An arginine on a helix of the Desulforamulus reducens ribonuclease P protein component marked this site, its long, charged side chain flanked in sequence by a tyrosine and a phenylalanine. The binder facing it was an antibody Fv, with the heavy chain (HC) and light chain (LC) each numbered sequentially.

Target sequence: MKKFVSLKKNSDFRNVYRFGVSAANRYLVLYKFPNKGLGRRFGFSISKKVGKAVCRNRLRRILKELCRFHLDRFSDDCDFVFIVRQTSSDQDFHQMEKHMWHVWGKLNKQEKN

Starting Fv: VH: QVQLQESGPGLVKPSETLSLTCTVSGFEMYDYDLHWVRQAPGKGLEWLGVIFIFGEIVYNTPFTSRLTISVDTSKNQFSLKLSSVTAADTAVYYCARSHLGVTSHWGQGTLVTVSS VL: EIVLTQSPDFQSVTPKEKVTITCRASQSVRSLYHWYQQKPDQSPKLLIKHTSTLESGIPSRFSGSGSGTDFTLTINSLEAEDAATYYCQQVTPDTDTFGQGTKLEIK

Computed backbone of the complex, before any changes:
Amino acid sequence: MKKFVSLKKNSDFRNVYRFGVSAANRYLVLYKFPNKGLGRRFGFSISKKVGKAVCRNRLRRILKELCRFHLDRFSDDCDFVFIVRQTSSDQDFHQMEKHMWHVWGKLNKQEKN
Amino acid sequence: QVQLQESGPGLVKPSETLSLTCTVSGFEMYDYDLHWVRQAPGKGLEWLGVIFIFGEIVYNTPFTSRLTISVDTSKNQFSLKLSSVTAADTAVYYCARSHLGVTSHWGQGTLVTVSS
Amino acid sequence: EIVLTQSPDFQSVTPKEKVTITCRASQSVRSLYHWYQQKPDQSPKLLIKHTSTLESGIPSRFSGSGSGTDFTLTINSLEAEDAATYYCQQVTPDTDTFGQGTKLEIK
Repeated sequence: MKKFVSLKKNSDFRNVYRFGVSAANRYLVLYKFPNKGLGRRFGFSISKKVGKAVCRNRLRRILKELCRFHLDRFSDDCDFVFIVRQTSSDQDFHQMEKHMWHVWGKLNKQEKN
Repeated sequence: QVQLQESGPGLVKPSETLSLTCTVSGFEMYDYDLHWVRQAPGKGLEWLGVIFIFGEIVYNTPFTSRLTISVDTSKNQFSLKLSSVTAADTAVYYCARSHLGVTSHWGQGTLVTVSS
Repeated sequence: EIVLTQSPDFQSVTPKEKVTITCRASQSVRSLYHWYQQKPDQSPKLLIKHTSTLESGIPSRFSGSGSGTDFTLTINSLEAEDAATYYCQQVTPDTDTFGQGTKLEIK
């Protein structure tokens, strides 16, 4: 079974933000960057503007679970970074699931062109 | 409408700290990378540093000991402080915004003169 | 330390001529390359992103090409309004670097 791996180094985030591709909706921004054989790695950025630590930790946990459960839907050997927008502060698990798939779909549609 | 506007004193004495503020509108600051770039009179563009959307700040190497970049998202502002200035720091200072390594929006720039 | 060297530093040109500006990076690292135009007393304006992609609203007489450490900006039929200074930029994960600039004047 493939493992969920977190993106940790600041340099890895910089690579994603400078060289990746992205798509956005009202709730999330999703970045994708092909790494060099490092497997699927995930990062989550949630600014203090989104809410207090409890709110931010809840949103991070939701997105981690969605990514862990659906690893096979994410391209292998890519880094993925989610930016959580302030509009997500009051969203529950099922709402966030919908928002994640919507932004994921936008990103994949962009890449076909 | 995306807008970035530099502000601050136009004259700074040698050895003092140069302080500038960039006020932004028309976009969310935490959705973009934010830069400071300067240009000495008659010279080329010189990148000073960036604050990434996740909060990390990276400075151009010659400035690491003198330069501080900070952000106040509640005021839609980010700032530059350059300590121990000399005449060599006289320049037009620009703030700018980038996305995915592309800098497409610039402020109009503000001239800062370092003189006694 | 990465240095971008543009050539030429200065060129006086006639309208309708083809102009070529080159940019050479001192090191080949994972990076992006962009081109900017700056007119007197104005902010830089993005022309070309990712080596060859024209920014929205930029006339098609501008084009970019290159690979490795050697990059070129071309203006295929110079207009009087193209008198400006042109900068190449290299973007790495750690730094942005600008070339020293190329000033074009109209004869």

Nothing here was measured: the structures were predicted, and every binding outcome was inferred from them.

In the starting model, LC D96 formed a salt bridge with that arginine, target R18. HC E56 and LC D94 paired with target R14, and HC D31 with target R85. Each variant was built on the working design, meaning the best so far, and its swaps were dropped unless noted as kept.

## Variant 1: HC G101Y/LC L32F

The predicted affinity of HC G101Y/LC L32F was severely compromised. HC G101 in CDR-H3 had only grazed target Y17 and R18, while LC L32 rested on target F19. The variant gave no reliable pose. A ring replacing glycine may have lacked room, but neither swap was tested alone.

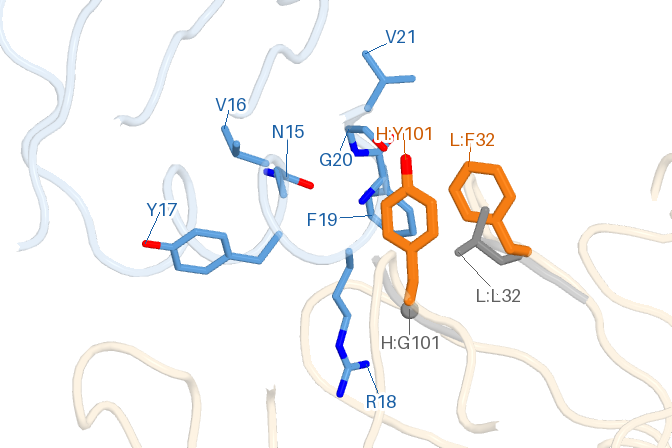
HC G101Y/LC L32F overlaid on the earlier pose, with old side chains gray, new ones orange and target residues, including Y17, R18 and F19, blue. The close-ups each come from a single predicted structure, whose polar contacts are dashed; some don't hold up in repeat predictions, and the text doesn't count them.

## Variant 2: HC I53P

Next came HC I53P, and the result was a far tighter predicted binder than the working design. In CDR-H2, isoleucine had touched target Y17, Y31 and I83, whereas proline retained only Y17. The gains appeared in CDR-H1: HC E28 paired with target K49, HC Y30 met target S47, and HC D31 made a backbone hydrogen bond to target Y31. LC P93 lost its backbone bond to target R14.

Proline restricts the backbone and may have helped the neighbouring loop settle. The swap was kept.

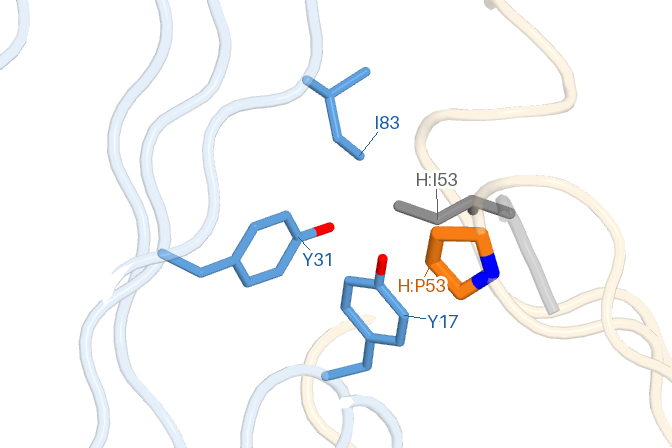
HC I53P beside target Y17, Y31 and I83.

## Variant 3: HC H99L/L100K

The computed binding outlook for HC H99L/L100K was strongly negative. HC H99 had hydrogen-bonded to target S22 and leaned on Y31, but leucine found no lasting contact. HC L100 had covered target G20, V21 and Y31, while lysine reached only V21. The recent CDR-H1 gains also vanished, although HC Y30 met target R85. Removing a polar partner and placing charge on a largely nonpolar patch could each have contributed.

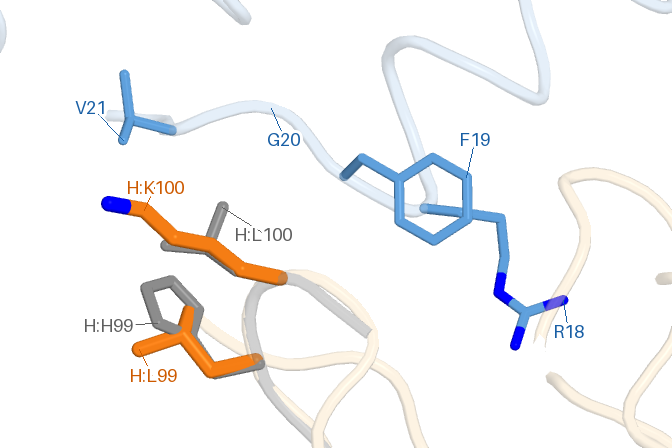
HC H99L/L100K near target G20 and V21, with the old binder overlaid on the new pose.

## Variant 4: HC F52M/V58E

Relative to the working design, HC F52M/V58E made a much poorer predicted binder. The HC F52 ring had lain against target R14, Y17 and R18, with HC V58 just brushing R14. No dependable pose emerged. Flexible methionine may have been a poor substitute for a flat ring, though the glutamate's share remained unknown.

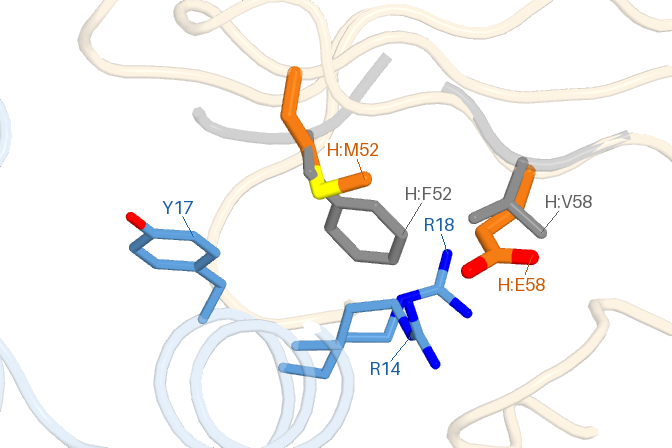
HC F52M/V58E placed on the earlier pose beside target R14, Y17 and R18.

## Variant 5: HC E56W

Modelled affinity for HC E56W was compromised. The CDR-H2 glutamate had contacted target N10 and formed a salt bridge with R14. Tryptophan touched target N10 and F13 instead. LC P93 regained its backbone bond to target R14, but HC E28 lost target K49. The added aromatic surface apparently did not repay the lost charge pairs.

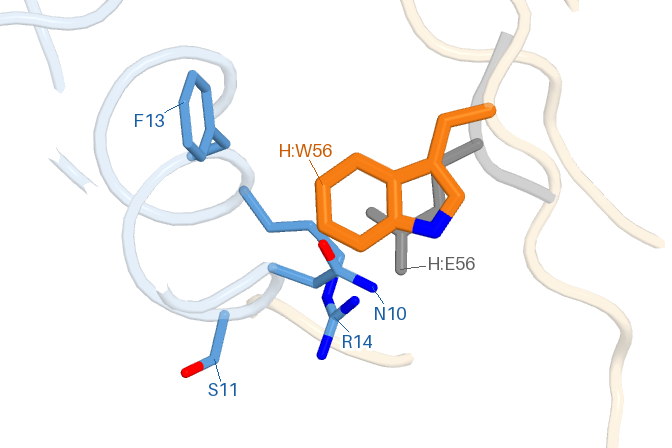
HC E56W among target N10, F13 and R14.

## Variant 6: HC L100Y/LC D94L

With HC L100Y/LC D94L, the Fv was expected to bind far more loosely than the working design. HC L100 had sat on target G20, V21 and Y31, and LC D94 had paired with target R14. The variant could not be placed with confidence. Extra bulk in CDR-H3, the missing acid in CDR-L3, or both could have been responsible.

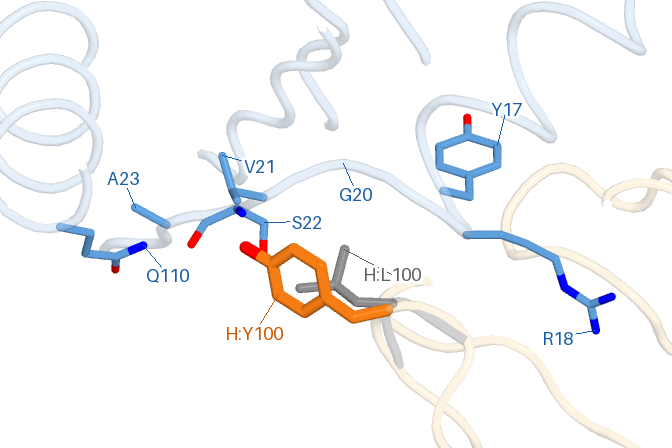
HC L100Y superimposed on the earlier pose near target G20, V21 and S22.

## Variant 7: HC F54P

For HC F54P, the predicted binding outlook was negative. The CDR-H2 phenylalanine had spanned target S45, I46 and S47, while proline touched only S47. Neighbouring HC P53 gained a backbone hydrogen bond to target Y17 and contact with I83. In this background, those gains seemingly fell short of replacing the ring.

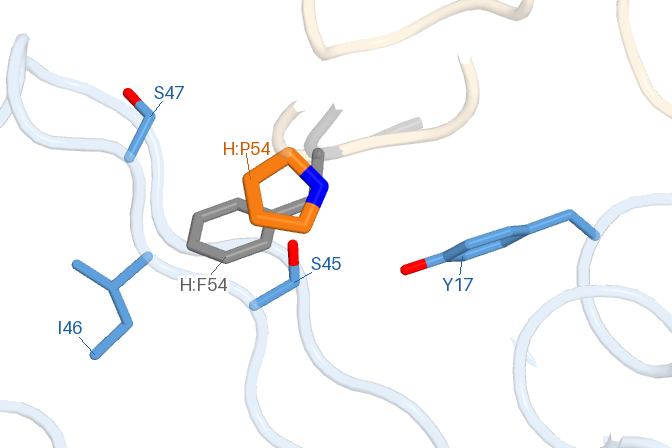
HC F54P with target Y17, S45, I46 and S47.

## Variant 8: HC F54Y/LC R30N

Against the working design, HC F54Y/LC R30N gave a far poorer binder in the prediction. HC F54 had lain along target S45 to S47. LC R30 in CDR-L1 had rested on target F19 and F33, close to the like charge of K36. Any relief of that repulsion was apparently outweighed, but without a trustworthy pose, the contacts could not explain how.

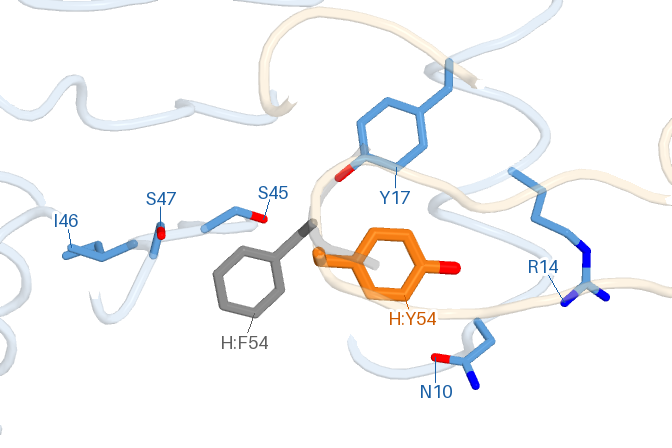
HC F54Y set on the earlier pose near target Y17 and S45 to S47.

## Variant 9: HC D33W/LC S31Y

Computed affinity fell sharply with HC D33W/LC S31Y. HC D33 in CDR-H1 had formed a salt bridge with target R18, while LC S31 hardly reached target F19. No convincing pose resulted. Losing an arginine partner was one plausible cause, and crowding by either new ring was another.

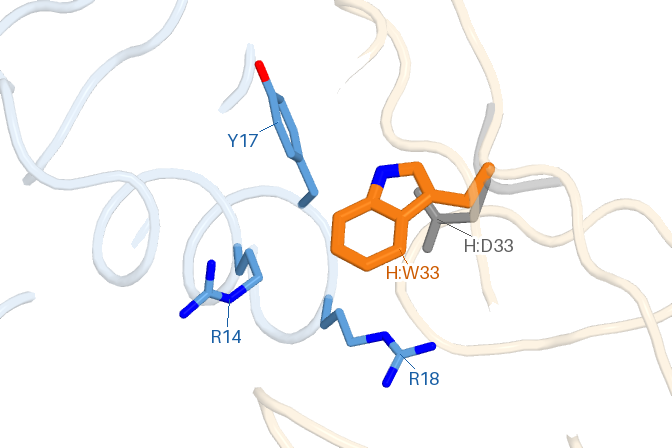
HC D33W overlaid on the earlier pose beside target R14, Y17 and R18.

## Variant 10: HC F52V

HC F52V was evaluated alone, and the Fv was predicted to bind much more loosely than the working design. The ring's contacts with target R14, Y17 and R18 gave way to an uncertain pose. Short, branched valine probably could not span those side chains, and it offered the arginines no aromatic face. That reading also fitted the earlier methionine variant.

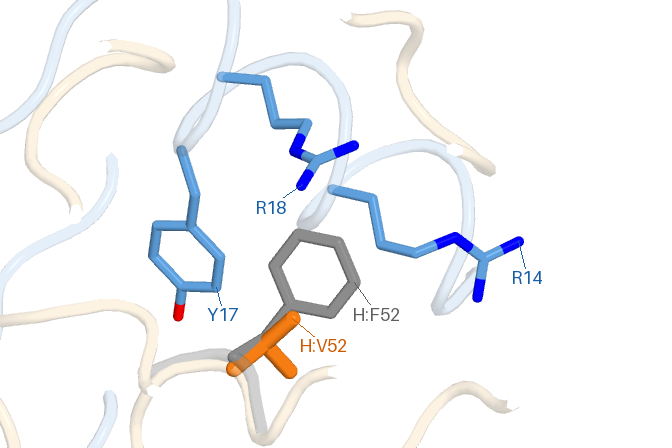
HC F52V placed on the earlier pose among target R14, Y17 and R18.

## Variant 11: HC D31E

The modelled binding outlook for HC D31E was strongly positive. Both acids made a salt bridge with target R85 and a backbone hydrogen bond to target Y31, while adjacent HC Y30 gained contact with target I83. The extra methylene may have let the charge pair form more comfortably, although the contacts only partly explained so large a gain. The swap joined HC I53P in the working design.

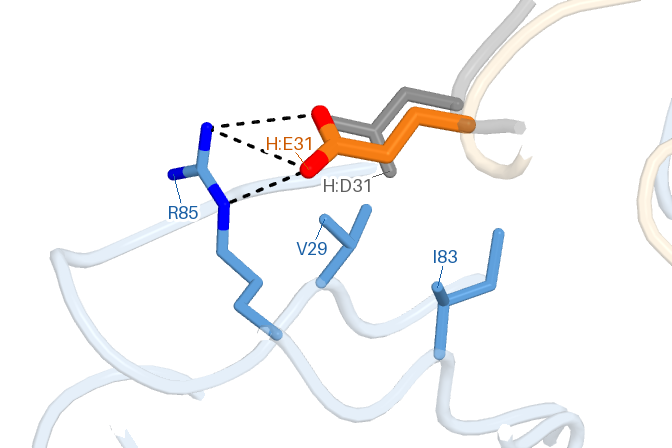
HC D31E near target V29, I83 and R85.

## Variant 12: LC P93V

Compared with the working design, LC P93V made a roughly equivalent predicted binder. The CDR-L3 proline had touched target F19, and valine added R14 and N15. Wider contact brought no evident benefit, so proline stayed.

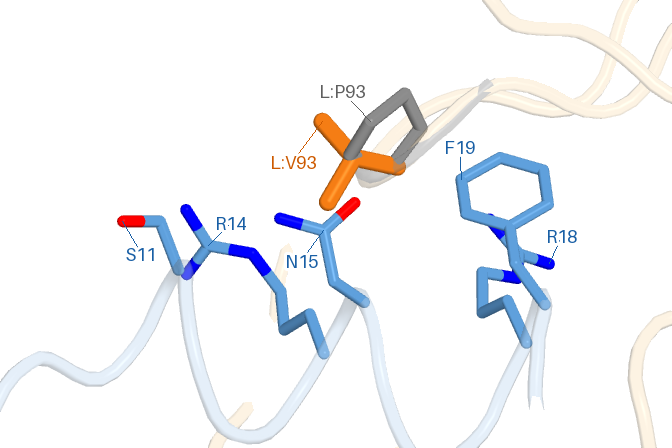
LC P93V beside target R14, N15 and F19.

## Variant 13: LC D96M

Expected affinity was compromised by LC D96M. The aspartate had paired with target R18, whereas methionine held no stable contact. Neighbouring LC T95 also lost its backbone hydrogen bond to that arginine, suggesting that the acid had helped position it against CDR-L3.

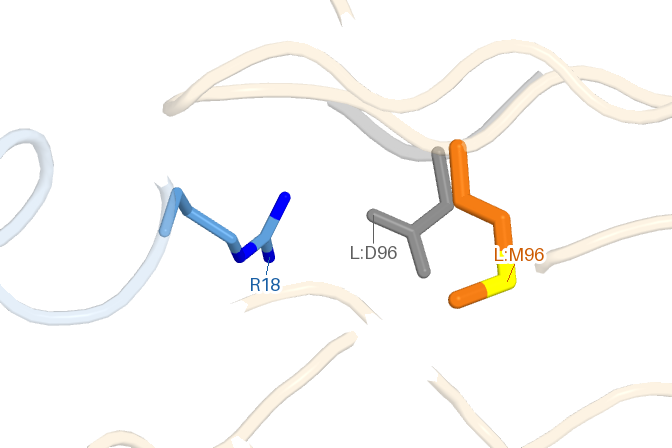
LC D96M with target R18.

## Variant 14: HC L100F/G101I

HC L100F/G101I yielded a far looser modelled binder than the working design. HC L100 had contacted target G20, V21 and Y31 and shared a backbone-to-backbone hydrogen bond with Y17. HC G101 had skimmed target Y17 and R18. No reliable pose was found. As in variants 1 and 6, this loop may have lacked space for larger residues, though no swap was isolated.

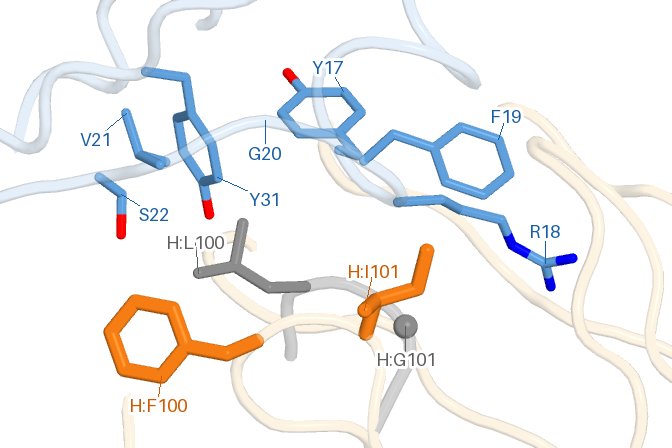
HC L100F/G101I superimposed on the earlier pose near target Y17, R18, V21 and Y31.

## Variant 15: HC D33E/F54P

The predicted binding outlook for HC D33E/F54P was positive. In the current working design, HC D33 had only grazed target Y17 and R18, but glutamate lay against R18 and formed a salt bridge. HC F54 had shifted onto target N10, F13 and Y17, and proline met S47 instead.

HC P53 gained a backbone bond to target Y17, HC E31 settled against target R85, and framework HC T73 reached target K49. The backbone bonds from HC E31 to target Y31 and HC L100 to target Y17 were lost, along with the leucine's contact with target G20.

Since HC F54P had hurt earlier, the longer acid was a tempting explanation, but the background had also changed and HC D33E was never tried alone. Both swaps were kept.

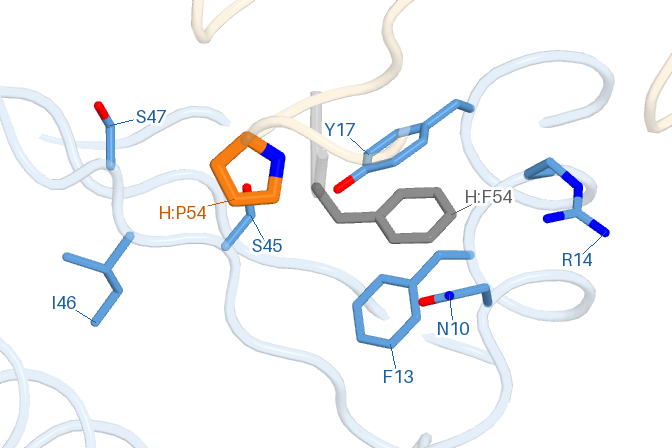
HC F54P among target N10, F13, Y17 and S47.

## What the predictions favored

The best design overall carried HC D31E/D33E/I53P/F54P and was predicted to bind far better than the start.

Final Fv: VH: QVQLQESGPGLVKPSETLSLTCTVSGFEMYEYELHWVRQAPGKGLEWLGVIFPPGEIVYNTPFTSRLTISVDTSKNQFSLKLSSVTAADTAVYYCARSHLGVTSHWGQGTLVTVSS VL: EIVLTQSPDFQSVTPKEKVTITCRASQSVRSLYHWYQQKPDQSPKLLIKHTSTLESGIPSRFSGSGSGTDFTLTINSLEAEDAATYYCQQVTPDTDTFGQGTKLEIK

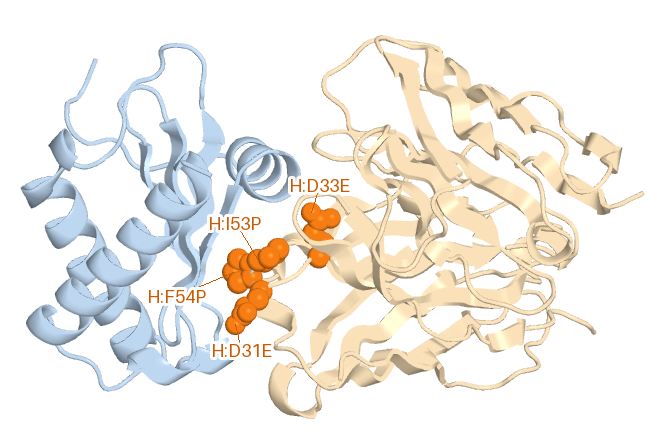
The final complex, with the target pale blue, the binder pale orange and side chains that differ from the start as orange spheres.

The predictions favored acids that could reach the target's basic residues: HC E33 and LC D96 for R18, HC E56 for R14, HC E31 for R85 and HC E28 for K49. They also favored an aromatic ring at HC 52 against target R14 and R18, and proline at HC 53 beside target Y17. Proline at HC 54 was favored only in combination. HC H99 and L100 held the patch around target Y31, while LC R30, L32 and P93 covered target F19, with valine tolerated at LC 93.

The changes to avoid were hydrophobic replacements for the arginine-pairing acids and loss of the HC F52 ring. On the weaker evidence of paired swaps, the predictions also favored leaving CDR-H3 with its polar histidine, leucine and glycine, free of added bulk or charge.